Editing a minibinder against an Lrp/AsnC family regulator

Our target was an Lrp/AsnC family transcriptional regulator from Actinomycetes.

Target sequence: GKHAVVIGRSAGVIAGFHAQLDLAALGLPIQALIKVRLGSHNRDEVLRFHAKLAKIPGMLTAFHVAGEDDYLLHVAVASPEVLRDLVLEHINVHRAVRQTETQLVFNVLPGTGPLTATQAQP

Starting binder: MKLIEEYEKDGAIVRVYEIKDKDGEKYKLEYTKKKDGKVNNLIIYLNGDELSKFTSTSKKGLEILAILADLFQEKLENR

Here is the predicted structure of the unmutated complex.
């Protein structure tokens, strides 16, 4: 990779190092945010859904969120066909899931992070 | 697949299709078509309840939604 994410150099706070990947160059040009609303409060059904999240094809990050939706999923896929099947076969298939709302991602803008002082105005 | 509703809203055309899968389960596929033919919203219903919704505001995303509309129709009819 051309760049590595630089994480703060304070002792004991470095969690790791990450490469920033060009997902489109890797054949994953379509990104989406999938909002998932659970309809069932059966603990076992929710736990089964939760346990499967990391195994969903194309999963980048899953957030358990507050509000009208229960999860926000960030995914990257190769084609609209894969996105259709991801939603139908890996999310809506779960009994705990009441509905989904998928927003196609325009652009991903990396933040400067909390440790970058050079963005402060002179 | 059968067109069951078509009406104008805010200068765009809303279309609703009924889709039966191989087991006879009835889905509705609703989308909003802009003047340039691009799809703004795509909503899938099962038994009157919203199952899934897709949205975008970008030109590329609206083109993808139009493709998704066709792909969902094909998948649901063969399911």
């Amino acid at each position: 990779g051309k760049h590595a994410v630089v994480i703060g150099r304070s002792a004991g706070v470095i969690a790791g190092f990450h490469a920033q990947l060009d997902l489109a160059a890797l054949g994953l040009p379509i990104q989406a945010l999938i909002k998932v609303r659970l309809g069932s409060h059966n603990r076992d059904e929710v736990l089964r859904f939760h346990a499967k999240l990391a195994k969903i094809p194309g999963m980048l990050t899953a957030f358990h969120v507050a509000g009208e939706d229960d999860y926000l999923l960030h995914v990257a896929v190769a084609s609209p066909e894969v996105l259709r099947d991801l939603v139908l076969e890996h999310i809506n298939v779960h009994r705990a899931v009441r509905q989904t709302e998928t927003q196609l991602v325009f652009n991903v803008l990396p933040g400067t992070g909390p440790l970058t002082a050079t963005q402060a105005q002179p | 697949m059968k067109l069951i509703e078509e009406y104008e809203k805010d200068g765009a055309i809303v279309r609703v299709y009924e889709i039966k899968d191989k087991d006879g389960e009835k889905y509705k596929l609703e989308y909003t078509k802009k003047k340039d033919g691009k799809v703004n919203n795509l909503i899938i219903y099962l038994n009157g309840d919203e199952l899934s919704k897709f949205t975008s505001t970008s030109k590329k995303g609206l083109e993808i939604l139009a493709i998704l509309a066709d792909l969902f129709q094909e998948k649901l009819e063969n399911r």

Every structure and outcome here was computed rather than measured.

The first candidate combined E50Q, F54Y, F72H and R79G. If tested, it was expected to trail the baseline, our starting design. On the binder's pairing strand, Tyr54 lost the contact Phe54 had made with target Val87, perhaps because a hydroxyl suited that greasy spot poorly. Binder Lys75 also lost its salt bridge to target Asp85, but no single edit could be blamed.

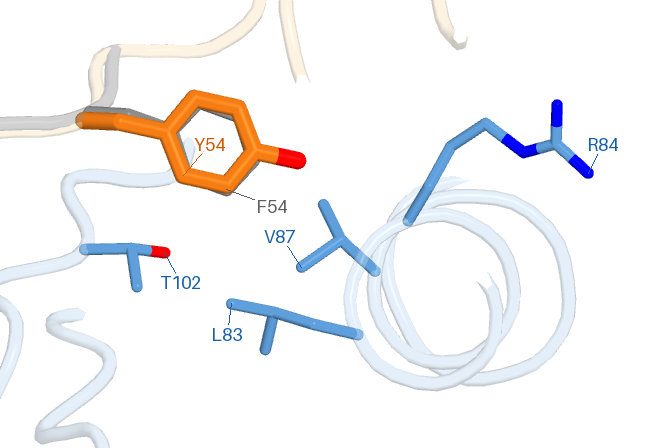
Here is F54Y, old side chain gray and new orange, with target Leu83, Arg84, Val87 and Thr102 in blue. These views use one predicted model apiece and draw its polar contacts as dashes; some don't hold up in repeat predictions, and the text doesn't count them.

Next came L68Y. Its computed interface was far worse than the baseline's. Leu68, on the binder's helix, had rested against target Pro80 and Arg84. Tyrosine may have been too bulky there, though no reliable complex emerged to show it.

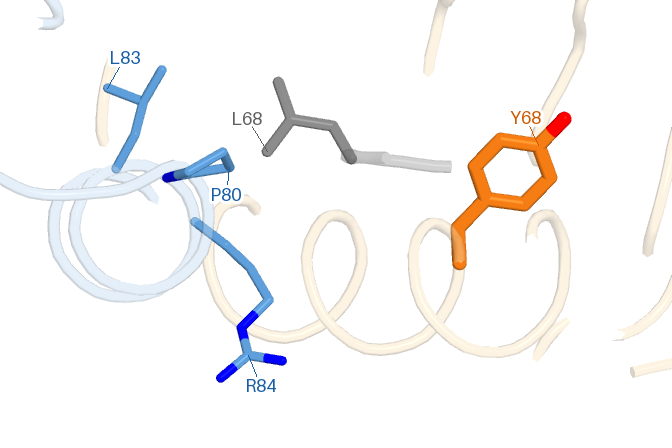
L68Y is overlaid on the earlier pose beside target Pro80, Leu83 and Arg84.

L68I was built from the same baseline and was predicted to be a much weaker binder. It could not be placed with confidence. Isoleucine matches leucine in size and greasiness but branches nearer the backbone, suggesting that shape or helix preference mattered beside target Pro80 and Arg84.

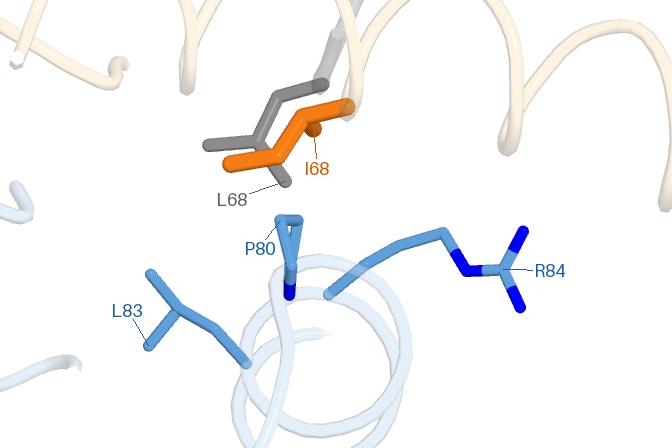
L68I appears with target Pro80, Leu83 and Arg84.

After L51K, S52T and K53R, predicted binding was better, and this became the baseline. The binder's strand kept its backbone pairing with target Thr100 and Thr102. Lys51 traded leucine's packing against target Asn92 for hydrogen bonds to the backbone of target Val97 and Arg98, which a long, amine-tipped side chain can supply. Binder Thr52 added a bond to target Thr100's backbone, and binder Glu50 one to target Gln99. Any of these might have helped.

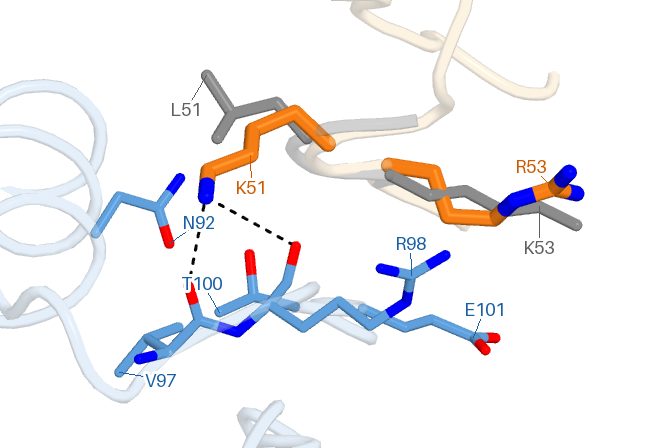
L51K and K53R are shown with target Asn92, Val97, Arg98, Thr100 and Glu101.

Taken together, D49E, E50Q and T52S were predicted to leave binding about as tight as the baseline's, and were not kept. Strand position 49 made no lasting contact either way. Binder Gln50 lost the hydrogen bond to target Gln99, while binder Ser52 gained one to target Asn92, so a loss and a gain may have cancelled.

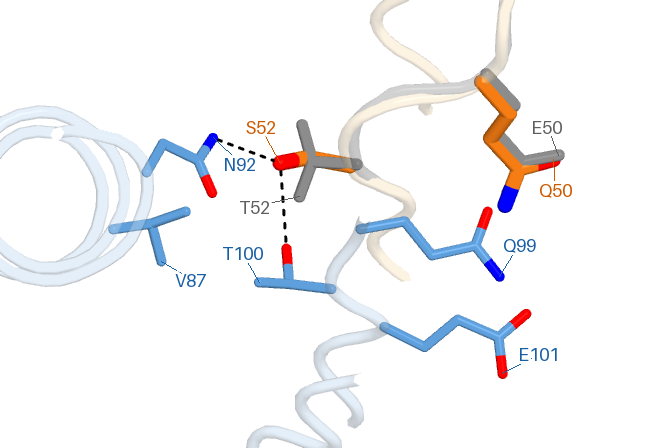
T52S and E50Q appear with target Val87, Asn92, Gln99, Thr100 and Glu101.

With E18Y, R53P, T55D and L71Q, modelled engagement waned sharply, leaving no trustworthy pose. Binder Arg53 and Thr55 had paired with the target's strand, and binder Leu71 had covered target Pro80, Glu81 and Arg84. Proline lacks the backbone hydrogen that pairing uses, making it a plausible but unproven culprit.

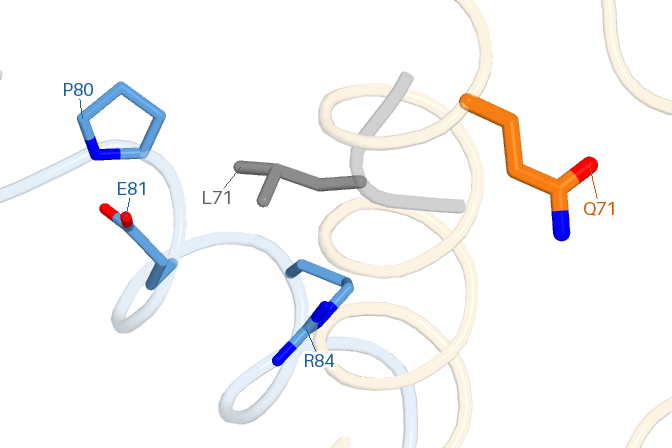
L71Q is overlaid on the earlier pose beside target Pro80, Glu81 and Arg84.

Then came E50Q alone. If tested, it was expected to fall far behind the baseline. Binder Glu50 had hydrogen-bonded to target Gln99, whereas glutamine only grazed target Arg98. Losing that bond or the charge may have hurt in this particular sequence, though the contacts hardly explained so large a drop.

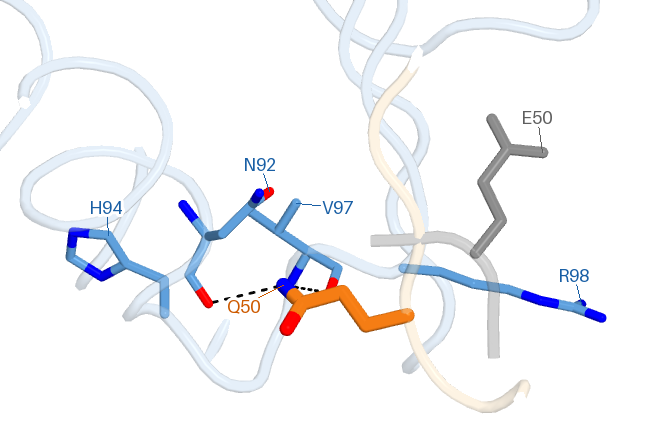
E50Q appears with target Asn92, His94, Val97 and Arg98, the old binder overlaid on the new pose.

For R53K, F54Q, G61K and L71K, the computed interface was far worse, with no dependable placement. Binder Phe54 had lain against target Leu83, Val87 and Thr102, and binder Leu71 against the target's helix. Polar replacements probably weakened that packing, and binder Lys71 may have repelled target Arg84, but these effects could not be separated.

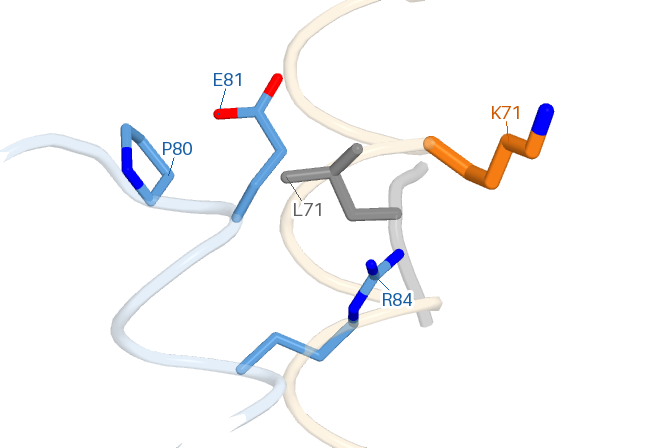
L71K is overlaid on the earlier pose beside target Pro80, Glu81 and Arg84.

The T52S candidate, built from the baseline, was the stronger binder in prediction and replaced it. The restored serine gave up threonine's bond to the backbone of target Thr100, kept the one to its side chain, and added one to target Asn92. Without the methyl group, the hydroxyl was perhaps freer to bridge them.

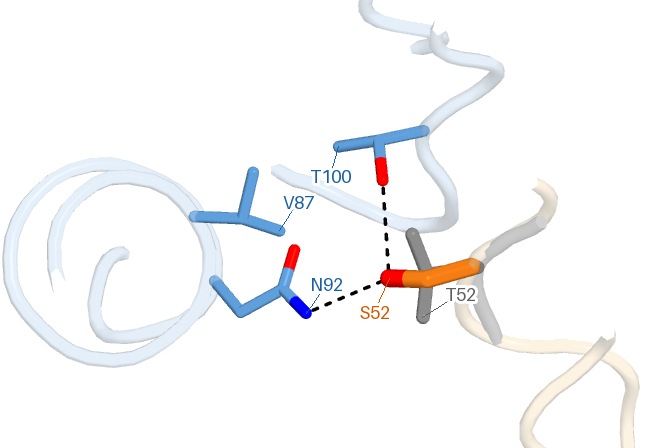
T52S is shown with target Val87, Asn92 and Thr100.

After E50K, K51L, L68V and K75A, predicted binding was far worse than the baseline's, and the pose was uncertain. The edits removed the binder lysines that had bonded to the target's backbone at Val97 and Arg98 and paired with its Glu89. Valine at binder position 68 also branches like isoleucine, so several causes were plausible.

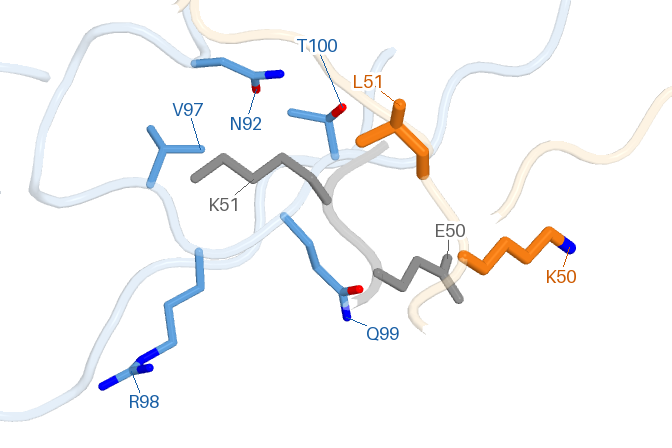
K51L and E50K are overlaid on the earlier pose beside target Asn92, Val97, Arg98, Gln99 and Thr100.

Taken as a set, K2E, E50Q, F72I and Q73K were predicted to tighten binding, and all entered the baseline. Binder Gln50 made a backbone hydrogen bond with target Gln99, which Glu50 had by then only brushed. On the binder's helix, the smaller Ile72 kept target Arg84 but left Leu88, and binder Lys75 settled against target Glu89. Binder positions 2 and 73 made no stable contact. The credit could not be divided, but E50Q, so costly earlier, was at least tolerated in this company.

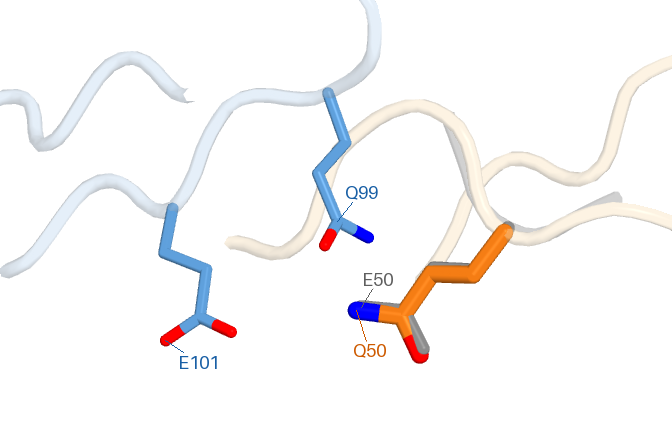
E50Q appears with target Gln99 and Glu101.

With R53K, modelled engagement persisted essentially unchanged, and the baseline kept arginine. Both residues paired with target Thr100 and Thr102 through the backbone, which probably explained the tolerance, although binder Gln50 lost its bond to target Gln99.

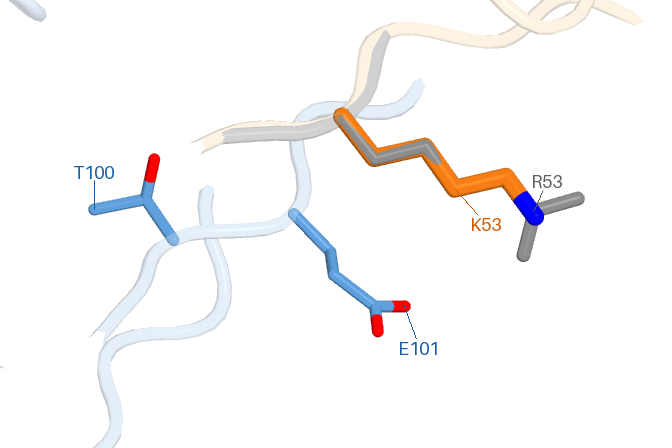
R53K is shown with target Thr100 and Glu101.

L71A, if tested, was expected to come out about level with the baseline, so leucine stayed. Alanine lost target Pro80 and Glu81 but held on to Arg84. Binder Leu68 regained contact with target Pro80, perhaps compensating for the shorter side chain.

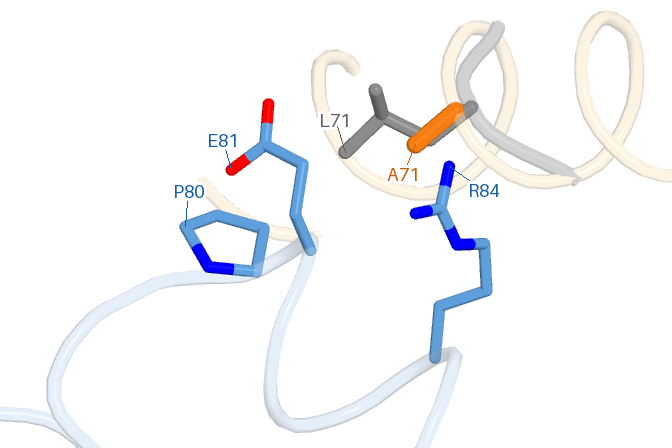
L71A appears with target Pro80, Glu81 and Arg84.

For K51I, R53S and L71Q, the computed interface was worse than the baseline's. Strand pairing survived, but binder Ile51, lacking an amine, lost the bond to target Val97's backbone, and binder Gln71 left target Pro80. Bonds from binder Gln50 to target Gln99 and binder Ser52 to target Asn92 also vanished, so a thinner polar network may have been responsible.

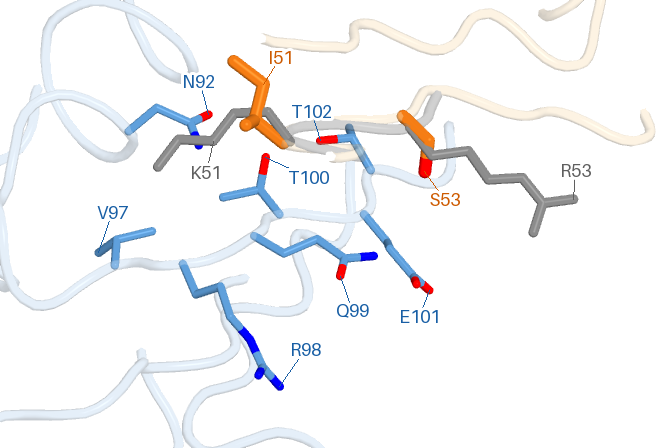
K51I and R53S appear with target Asn92 and Val97 through Thr102.

Q50N was built from the same baseline and was predicted to be a far weaker binder, with no convincing pose. Asparagine keeps the amide but is shorter and less suited to strands, which may have disturbed the backbone bond with target Gln99.

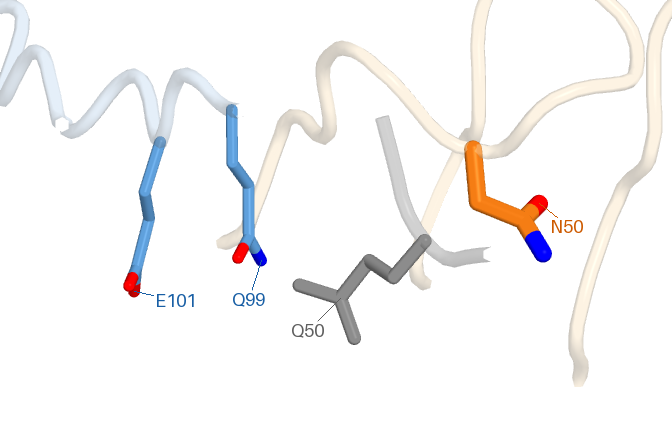
Q50N is shown with target Gln99 and Glu101.

After E25Q, I44L and Q50K, predicted binding was far worse. Binder position 25 stayed off the interface, and 44 still only skimmed target Leu88. Binder Lys50 left target Gln99 for the backbone of Asn92 and His94, while binder Lys51 lost target Val97. The new lysine may have unsettled its neighbour, though it was never tried alone.

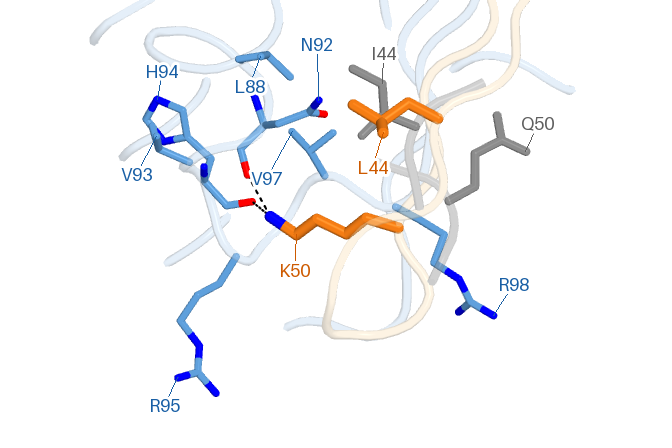
Q50K and I44L appear with target Leu88, Asn92 through Arg95, Val97 and Arg98, the old binder overlaid on the new pose.

Taken alone, S52D was predicted to bind far less tightly than the baseline, and gave no reliable complex. Binder Ser52 had bridged target Asn92 and Thr100. Aspartate's charged side chain cannot donate a hydrogen bond as a hydroxyl does, and probably fitted poorly there.

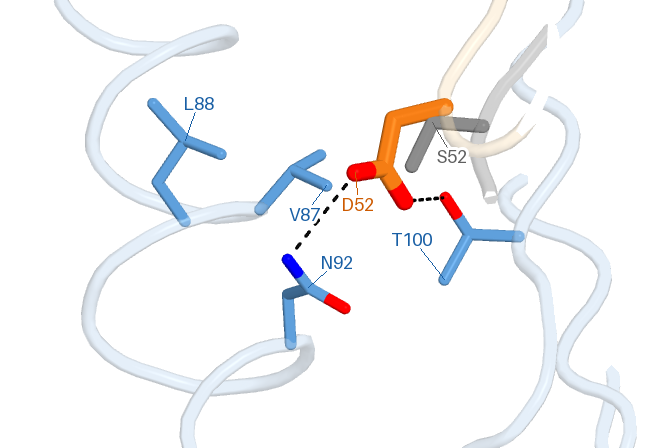
S52D appears with target Val87, Leu88, Asn92 and Thr100.

The best design overall carried K2E, E50Q, L51K, K53R, F72I and Q73K. It was predicted to bind far better than the start, with a confidently modelled interface.

Final binder: MELIEEYEKDGAIVRVYEIKDKDGEKYKLEYTKKKDGKVNNLIIYLNGDQKSRFTSTSKKGLEILAILADLIKEKLENR

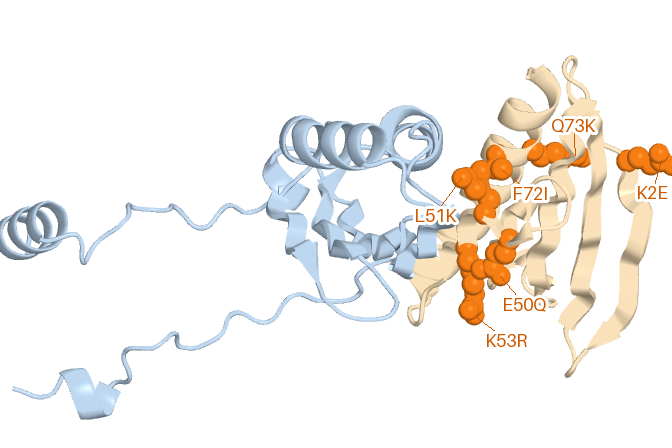
The final complex shows the target in pale blue, the binder in pale orange and the changed side chains as orange spheres.

So what did this target want? The predictions favored a binder strand whose positions 51, 53 and 55 paired by backbone with target Thr100, Thr102 and Leu104. Along it, they favored Lys51 reaching target Val97's backbone, a small hydroxyl at 52 bridging target Asn92 and Thr100, and either arginine or lysine at 53. The choice between glutamate and glutamine at 50 depended on the surrounding sequence.

They also favored hydrophobic cover, with binder Phe54 against target Val87 and binder Leu68 and Ile72 against target Arg84, while 71 could shrink to alanine. Binder Ile64, Leu65 and Ile67, never edited, covered the patch around target Pro80 and Leu104, and binder Lys75 and Arg79 met the acidic side chains of the target's helix. The clearest things to avoid in the binder were tyrosine or isoleucine at 68, aspartate at 52 and asparagine at 50. Lysine at 50, proline at 53 and more polar residues at 54 were also disfavored, though they were only tried alongside other edits.